# Designing a nanobody against a bacterial thioredoxin-like protein

The starting design is a nanobody with this sequence: QVQLQESGGGLVQAGGSLRLSCAASGSTIGDGYAGWYRQAPGKQRELVAVIYGDKPYYADSVKGRFTISRDNAKNTVYLQMDSLRPEDTAVYYCNAYDSSYPTKKYWGQGTQVTVSS

It sits against the strands, loops and one helix of its target, a bacterial thioredoxin-like fold domain-containing protein: MPRNPQFEGSVHAPEFPRDSVWLNTAKPISIRELEGKIVLLDFWTYCCINCLHVLPELKTLERKYREELVVLGVHSGKFTTEKETASIASAIDRYEIEHPVINDHDFQVWQSCGIRAWPSFTLNNPMGRIVGTHSGEGI

Residues are numbered sequentially along each chain, not by an antibody scheme. All structures and effects on binding here are a prediction model's presumably reasonable guesses, and none has been measured.

The nanobody's CDR1 and CDR3 loops form backbone hydrogen bonds with target Thr25 and Ala26. CDR2 covers target Val21 and Trp22 and reaches the helix. From the framework, Leu47 also rests on that helix, while Tyr37 and Arg45 meet target Asp93.

## 1. Asp98→Pro

What does proline do in place of CDR3's Asp98, which only grazes target Ala26? Predicted binding is greatly reduced, and no reliable pose emerges. Proline restricts the backbone and lacks an amide hydrogen, so it may distort the loop.

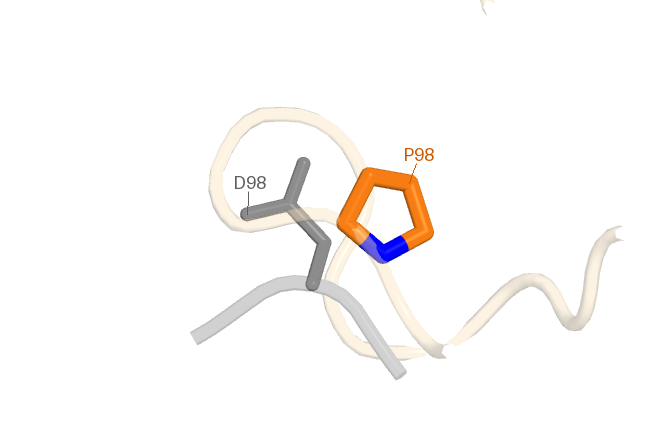
Asp98→Pro, with the old side chain gray and the new one orange; target residues, blue in close-ups, are too distant to appear here. In every panel, a dashed line is a polar contact in that particular model; the description keeps to bonds found in a majority of the models.

## 2. Thr103→Lys

Thr103 in CDR3 rests against target Pro100, so how does lysine fare there? The mutation reduces predicted binding. The mutant cannot be placed with confidence, perhaps because a long, charged chain suits the nonpolar proline ring poorly.

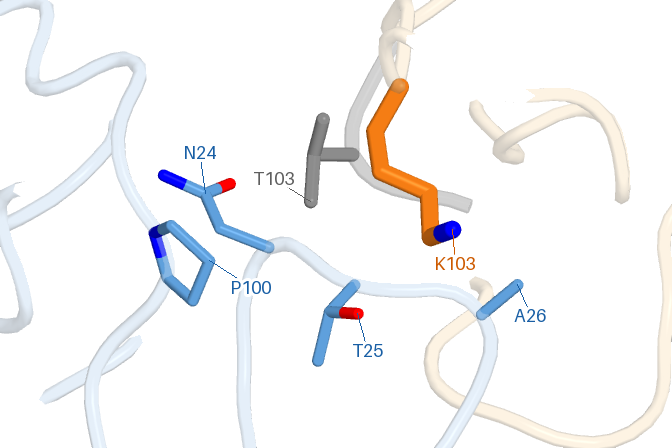
Thr103→Lys beside target Asn24, Thr25, Ala26 and Pro100.

## 3. Tyr33→Phe

Tyr33 in CDR1 contacts target Leu23 and Ala89 and shares a backbone hydrogen bond with target Thr25. What happens when it loses its hydroxyl?

Predicted binding is improved, and this mutant becomes the parent. Phe33 keeps those interactions and adds contact with target Asn24. A plain ring probably suits this largely nonpolar patch better. Elsewhere, binder Leu47 loses contact with target Ala86, and binder Asp60 is no longer near target Glu84, which may ease charge repulsion.

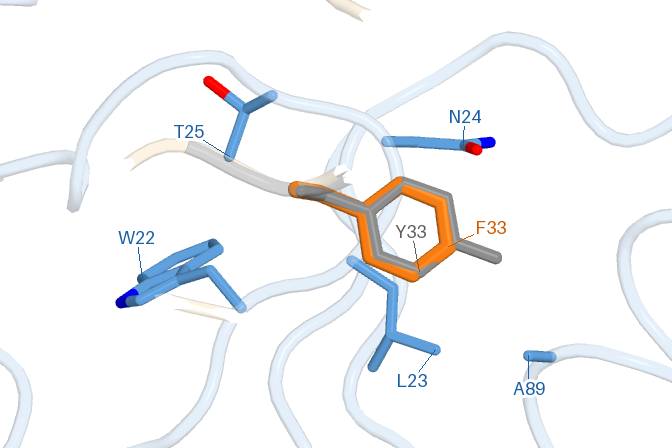
Tyr33→Phe among target Trp22, Leu23, Asn24, Thr25 and Ala89.

## 4. Lys105→Thr

In the new parent, CDR3's Lys105 just brushes target Asn24 and Ile97. What follows from shortening it to threonine? Predicted binding is sharply reduced, with no dependable pose. Such light contacts do not explain so large an effect, although lysine's reach or charge may matter.

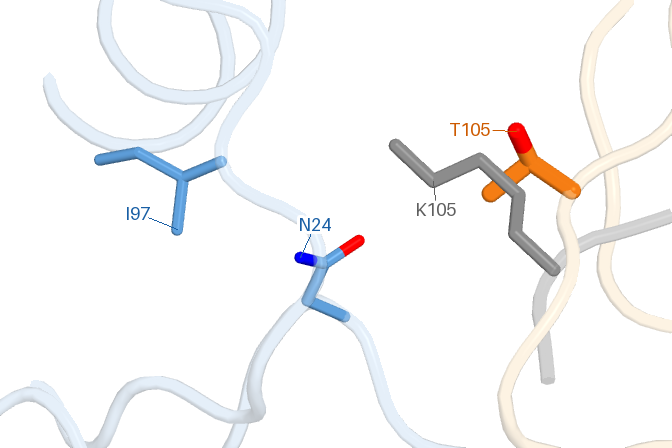
Lys105→Thr near target Asn24 and Ile97.

## 5. Thr103→Ile

How does isoleucine compare with Thr103 as a partner for target Pro100? The mutant's predicted binding is much reduced. Ile103 still meets that proline, and binder Lys105 gains a hydrogen bond to target Asn24, so the contacts leave the loss unexplained. Threonine's small size or hydroxyl may support the loop in a way neither isoleucine nor lysine can.

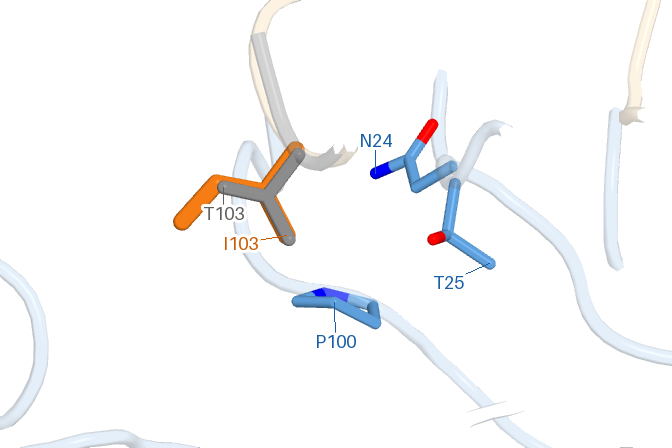
Thr103→Ile with target Asn24, Thr25 and Pro100.

## 6. Val50→Glu

Val50 in CDR2 lies against Ala89 of the target helix. What is the effect of glutamate here? It strongly reduces predicted binding, and the model finds no convincing arrangement. A likely cause is the cost of burying a charge at a nonpolar contact.

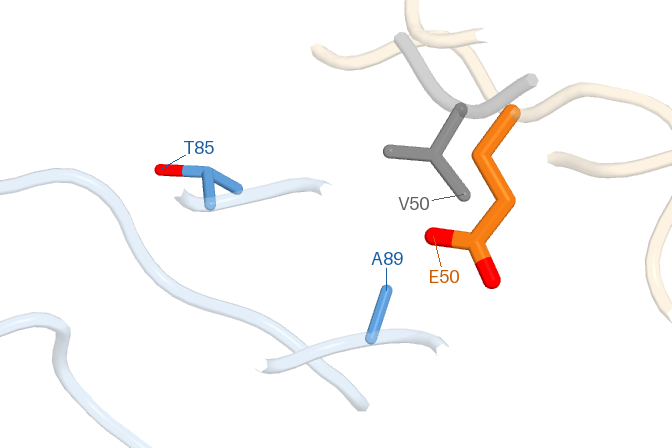
Val50→Glu facing target Thr85 and Ala89.

## 7. Gly32→Met

Gly32 in CDR1 forms a backbone hydrogen bond with target Ala26. What if it becomes methionine? Predicted binding is greatly reduced. No trustworthy pose results, possibly because the two backbones approach too closely to accommodate a side chain easily.

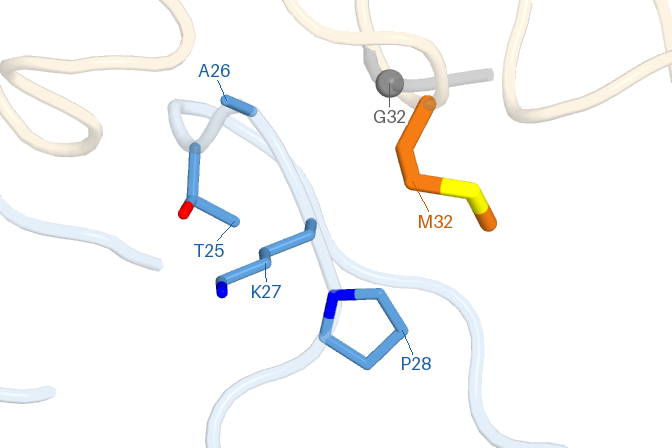
Gly32→Met alongside target Thr25, Ala26, Lys27 and Pro28.

## 8. Tyr97→Ser

Tyr97 in CDR3 lies across target Asn24, Thr25 and Ala26 and hydrogen-bonds to the first of them. How does serine perform in its place?

Predicted binding is reduced. Ser97 still touches target Thr25 and Ala26 and bonds to the Thr25 backbone, while binder Lys105 gains a bond to the backbone of target Ile97. These additions apparently cannot make up for the missing ring and its contact with target Asn24.

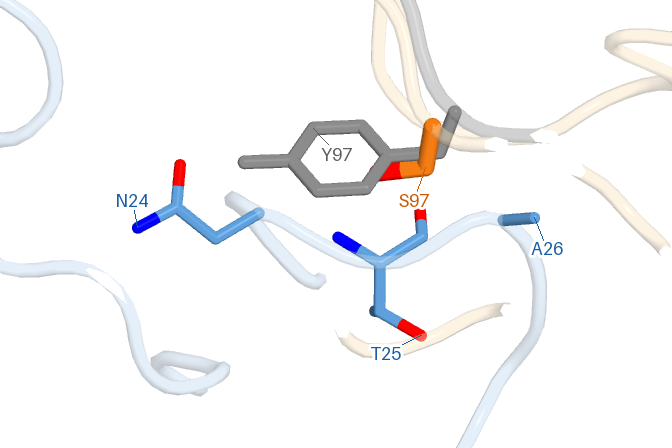
Tyr97→Ser against target Asn24, Thr25 and Ala26.

## 9. Gly32→Asn

What does polar asparagine do at Gly32, the backbone partner of target Ala26? The result is a large reduction in predicted binding.

Asn32 keeps that bond, adds one to the backbone of target Thr25, and touches target Ala26 and Lys27. However, binder Phe33 loses its own backbone bond to target Thr25. Binder Leu47 trades target Ala89 and Ser90 for Ala86, and binder Asp60 again nears target Glu84. Together with the methionine result, this suggests that a side chain here disturbs how the whole nanobody sits.

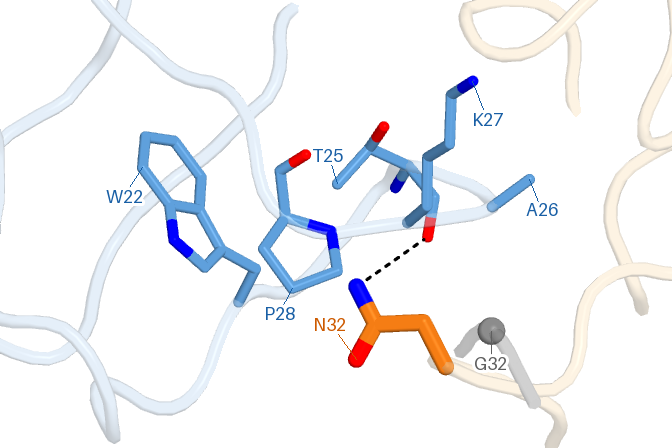
Gly32→Asn with target Trp22 and Thr25 through Pro28.

## 10. Tyr57→His

In the parent, CDR2's Tyr57 leans on target Thr85 and Ala86. How does histidine's ring compare? Predicted binding is reduced, although His57 reaches the same residues. The smaller, more polar ring may cover this part of the helix less well.

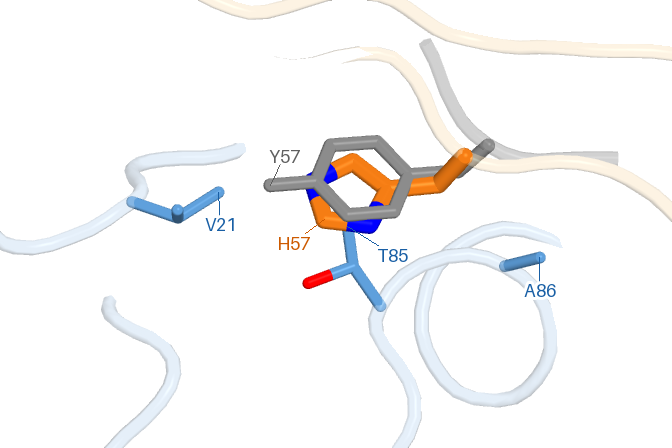
Tyr57→His beside target Val21, Thr85 and Ala86.

## 11. Lys105→Leu

What happens when leucine replaces Lys105, which skims target Asn24 and Ile97? Predicted binding is heavily reduced, and the mutant's placement is uncertain. Both a polar and a nonpolar replacement have now fared badly, which may point to lysine's length or positive charge.

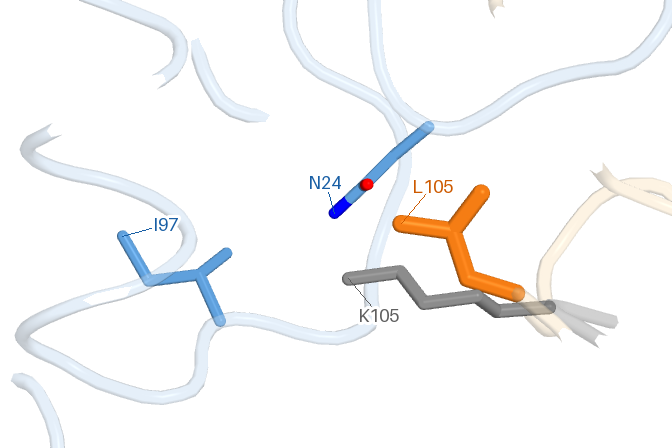
Lys105→Leu near target Asn24 and Ile97.

## 12. Tyr52→Leu

Tyr52 in CDR2 presses against the target strand at Val21 and Trp22. What comes of exchanging it for leucine? The exchange greatly reduces predicted binding.

Leu52 makes only glancing contact with target Val21, Trp22 and Thr85. Binder Tyr97 and Lys105 gain hydrogen bonds to target Asn24, but these seem a poor substitute for a broad aromatic face on the strand.

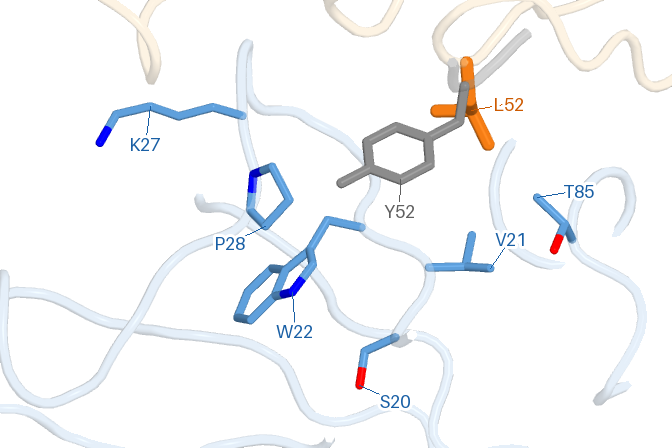
Tyr52→Leu with nearby target residues including Val21, Trp22 and Thr85.

## 13. Tyr57→Trp

How does a larger ring fare where Tyr57 meets target Thr85 and Ala86? With tryptophan, predicted binding is much reduced. Trp57 keeps both contacts and adds target Val21, and binder Leu47 regains target Ala86, but binder Val50 loses target Ala89. The extra bulk may shift CDR2 on the helix.

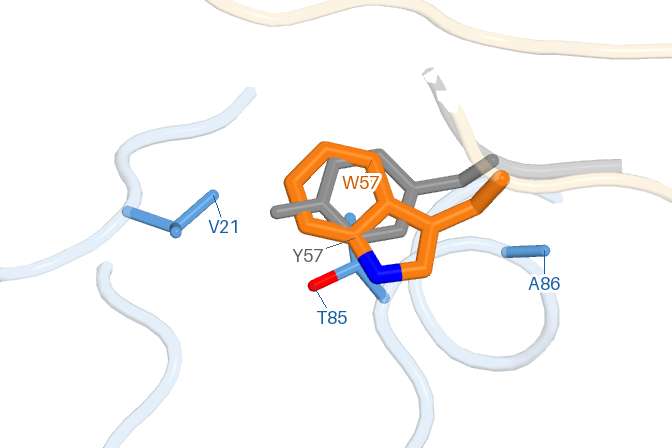
Tyr57→Trp beside target Val21, Thr85 and Ala86.

## 14. Tyr52→Gly

What if glycine replaces Tyr52, removing the side chain that covers target Val21 and Trp22? Predicted binding is sharply reduced, and no credible pose is found. As with leucine, loss of the ring is the probable cause, and added backbone flexibility may contribute.

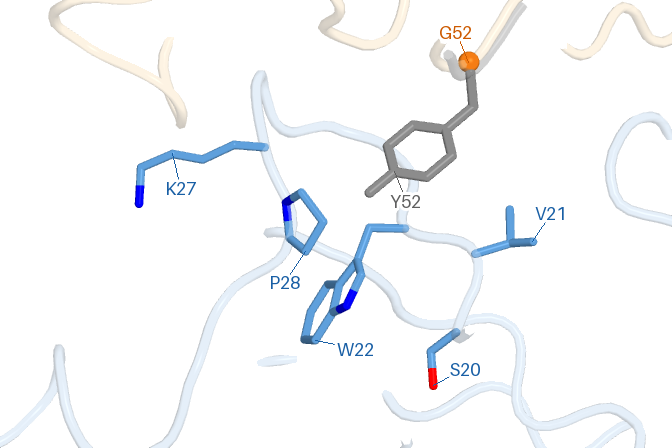
Tyr52→Gly with target Ser20, Val21, Trp22, Lys27 and Pro28.

## 15. Tyr58→Ile

Tyr58 in CDR2 makes only faint contact with target Ala86. What does isoleucine change? It reduces predicted binding. Ile58 touches the same residue just as lightly, so the contacts offer no explanation, though an effect on the shape of CDR2 is possible.

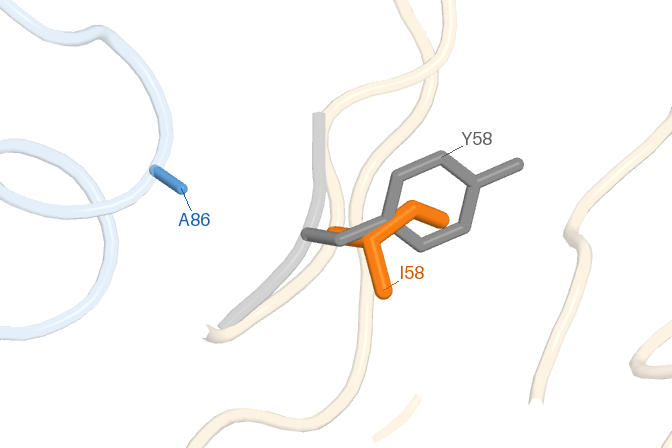
Tyr58→Ile near target Ala86.

## 16. Tyr97→Phe

Tyr97 covers target Asn24, Thr25 and Ala26, with a hydrogen bond to that asparagine. What happens when phenylalanine takes its place?

Predicted binding is greatly improved, and the mutation is kept. Phe97 gives up the hydrogen bond but covers the same stretch. Binder Lys105 now bonds to target Asn24, and binder Leu47 regains target Ala86. Set beside the serine mutant, this suggests that the ring is what matters, and that the hydroxyl costs more to strip of water than its bond repays.

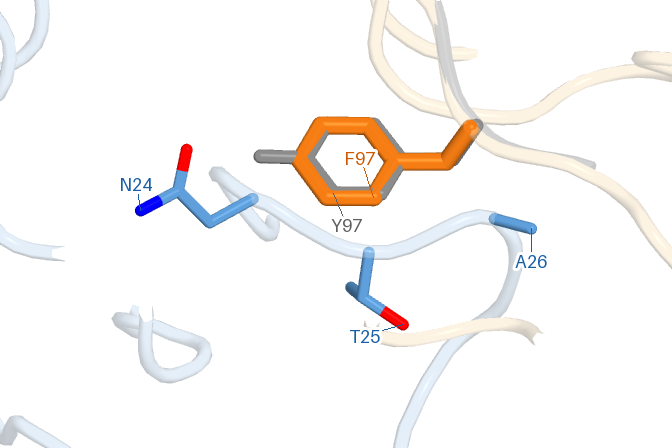
Tyr97→Phe against target Asn24, Thr25 and Ala26.

## The final design

The best design carries Tyr33→Phe and Tyr97→Phe: QVQLQESGGGLVQAGGSLRLSCAASGSTIGDGFAGWYRQAPGKQRELVAVIYGDKPYYADSVKGRFTISRDNAKNTVYLQMDSLRPEDTAVYYCNAFDSSYPTKKYWGQGTQVTVSS

Its predicted binding is greatly improved over the start, and its interface is modelled with confidence.

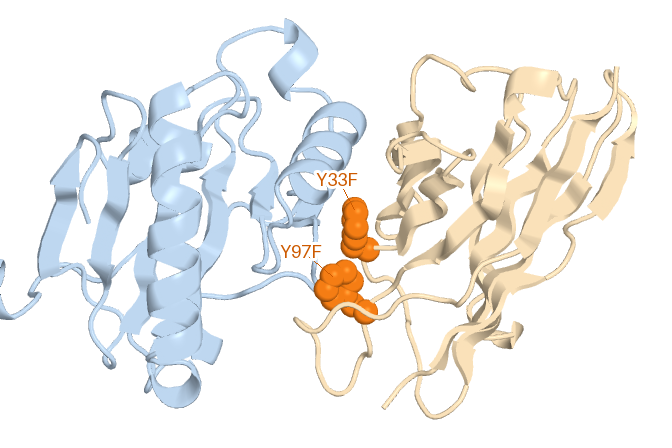
The final complex, with the target pale blue, the binder pale orange, and the changed side chains, Phe33 and Phe97, as orange spheres.

## What this target wants from a binder

The predictions favor a close fit to the target loop from Asn24 to Lys27. Binder Gly32, Phe33 and Pro102 supply backbone hydrogen bonds there, and phenylalanine is preferred to tyrosine at binder positions 33 and 97. Nearby, the binder's compact Thr103 and long, positive Lys105 outperform the replacements tried.

On the target strand and helix, the predictions favor tyrosine at binder positions 52 and 57 and small, nonpolar valine at 50, with Tyr58 retained alongside. Framework Tyr37 and Leu47, and the salt bridge from binder Arg45 to target Asp93, complete the modelled interface, though no mutant tests them.

The predictions argue against a side chain at binder position 32, a negative charge at 50, proline at 98, loss of the ring at 52 or 97, and a smaller or larger ring at 57. Extra hydrogen bonds alone are a poor guide, since several mutants gain them while predicted binding is reduced.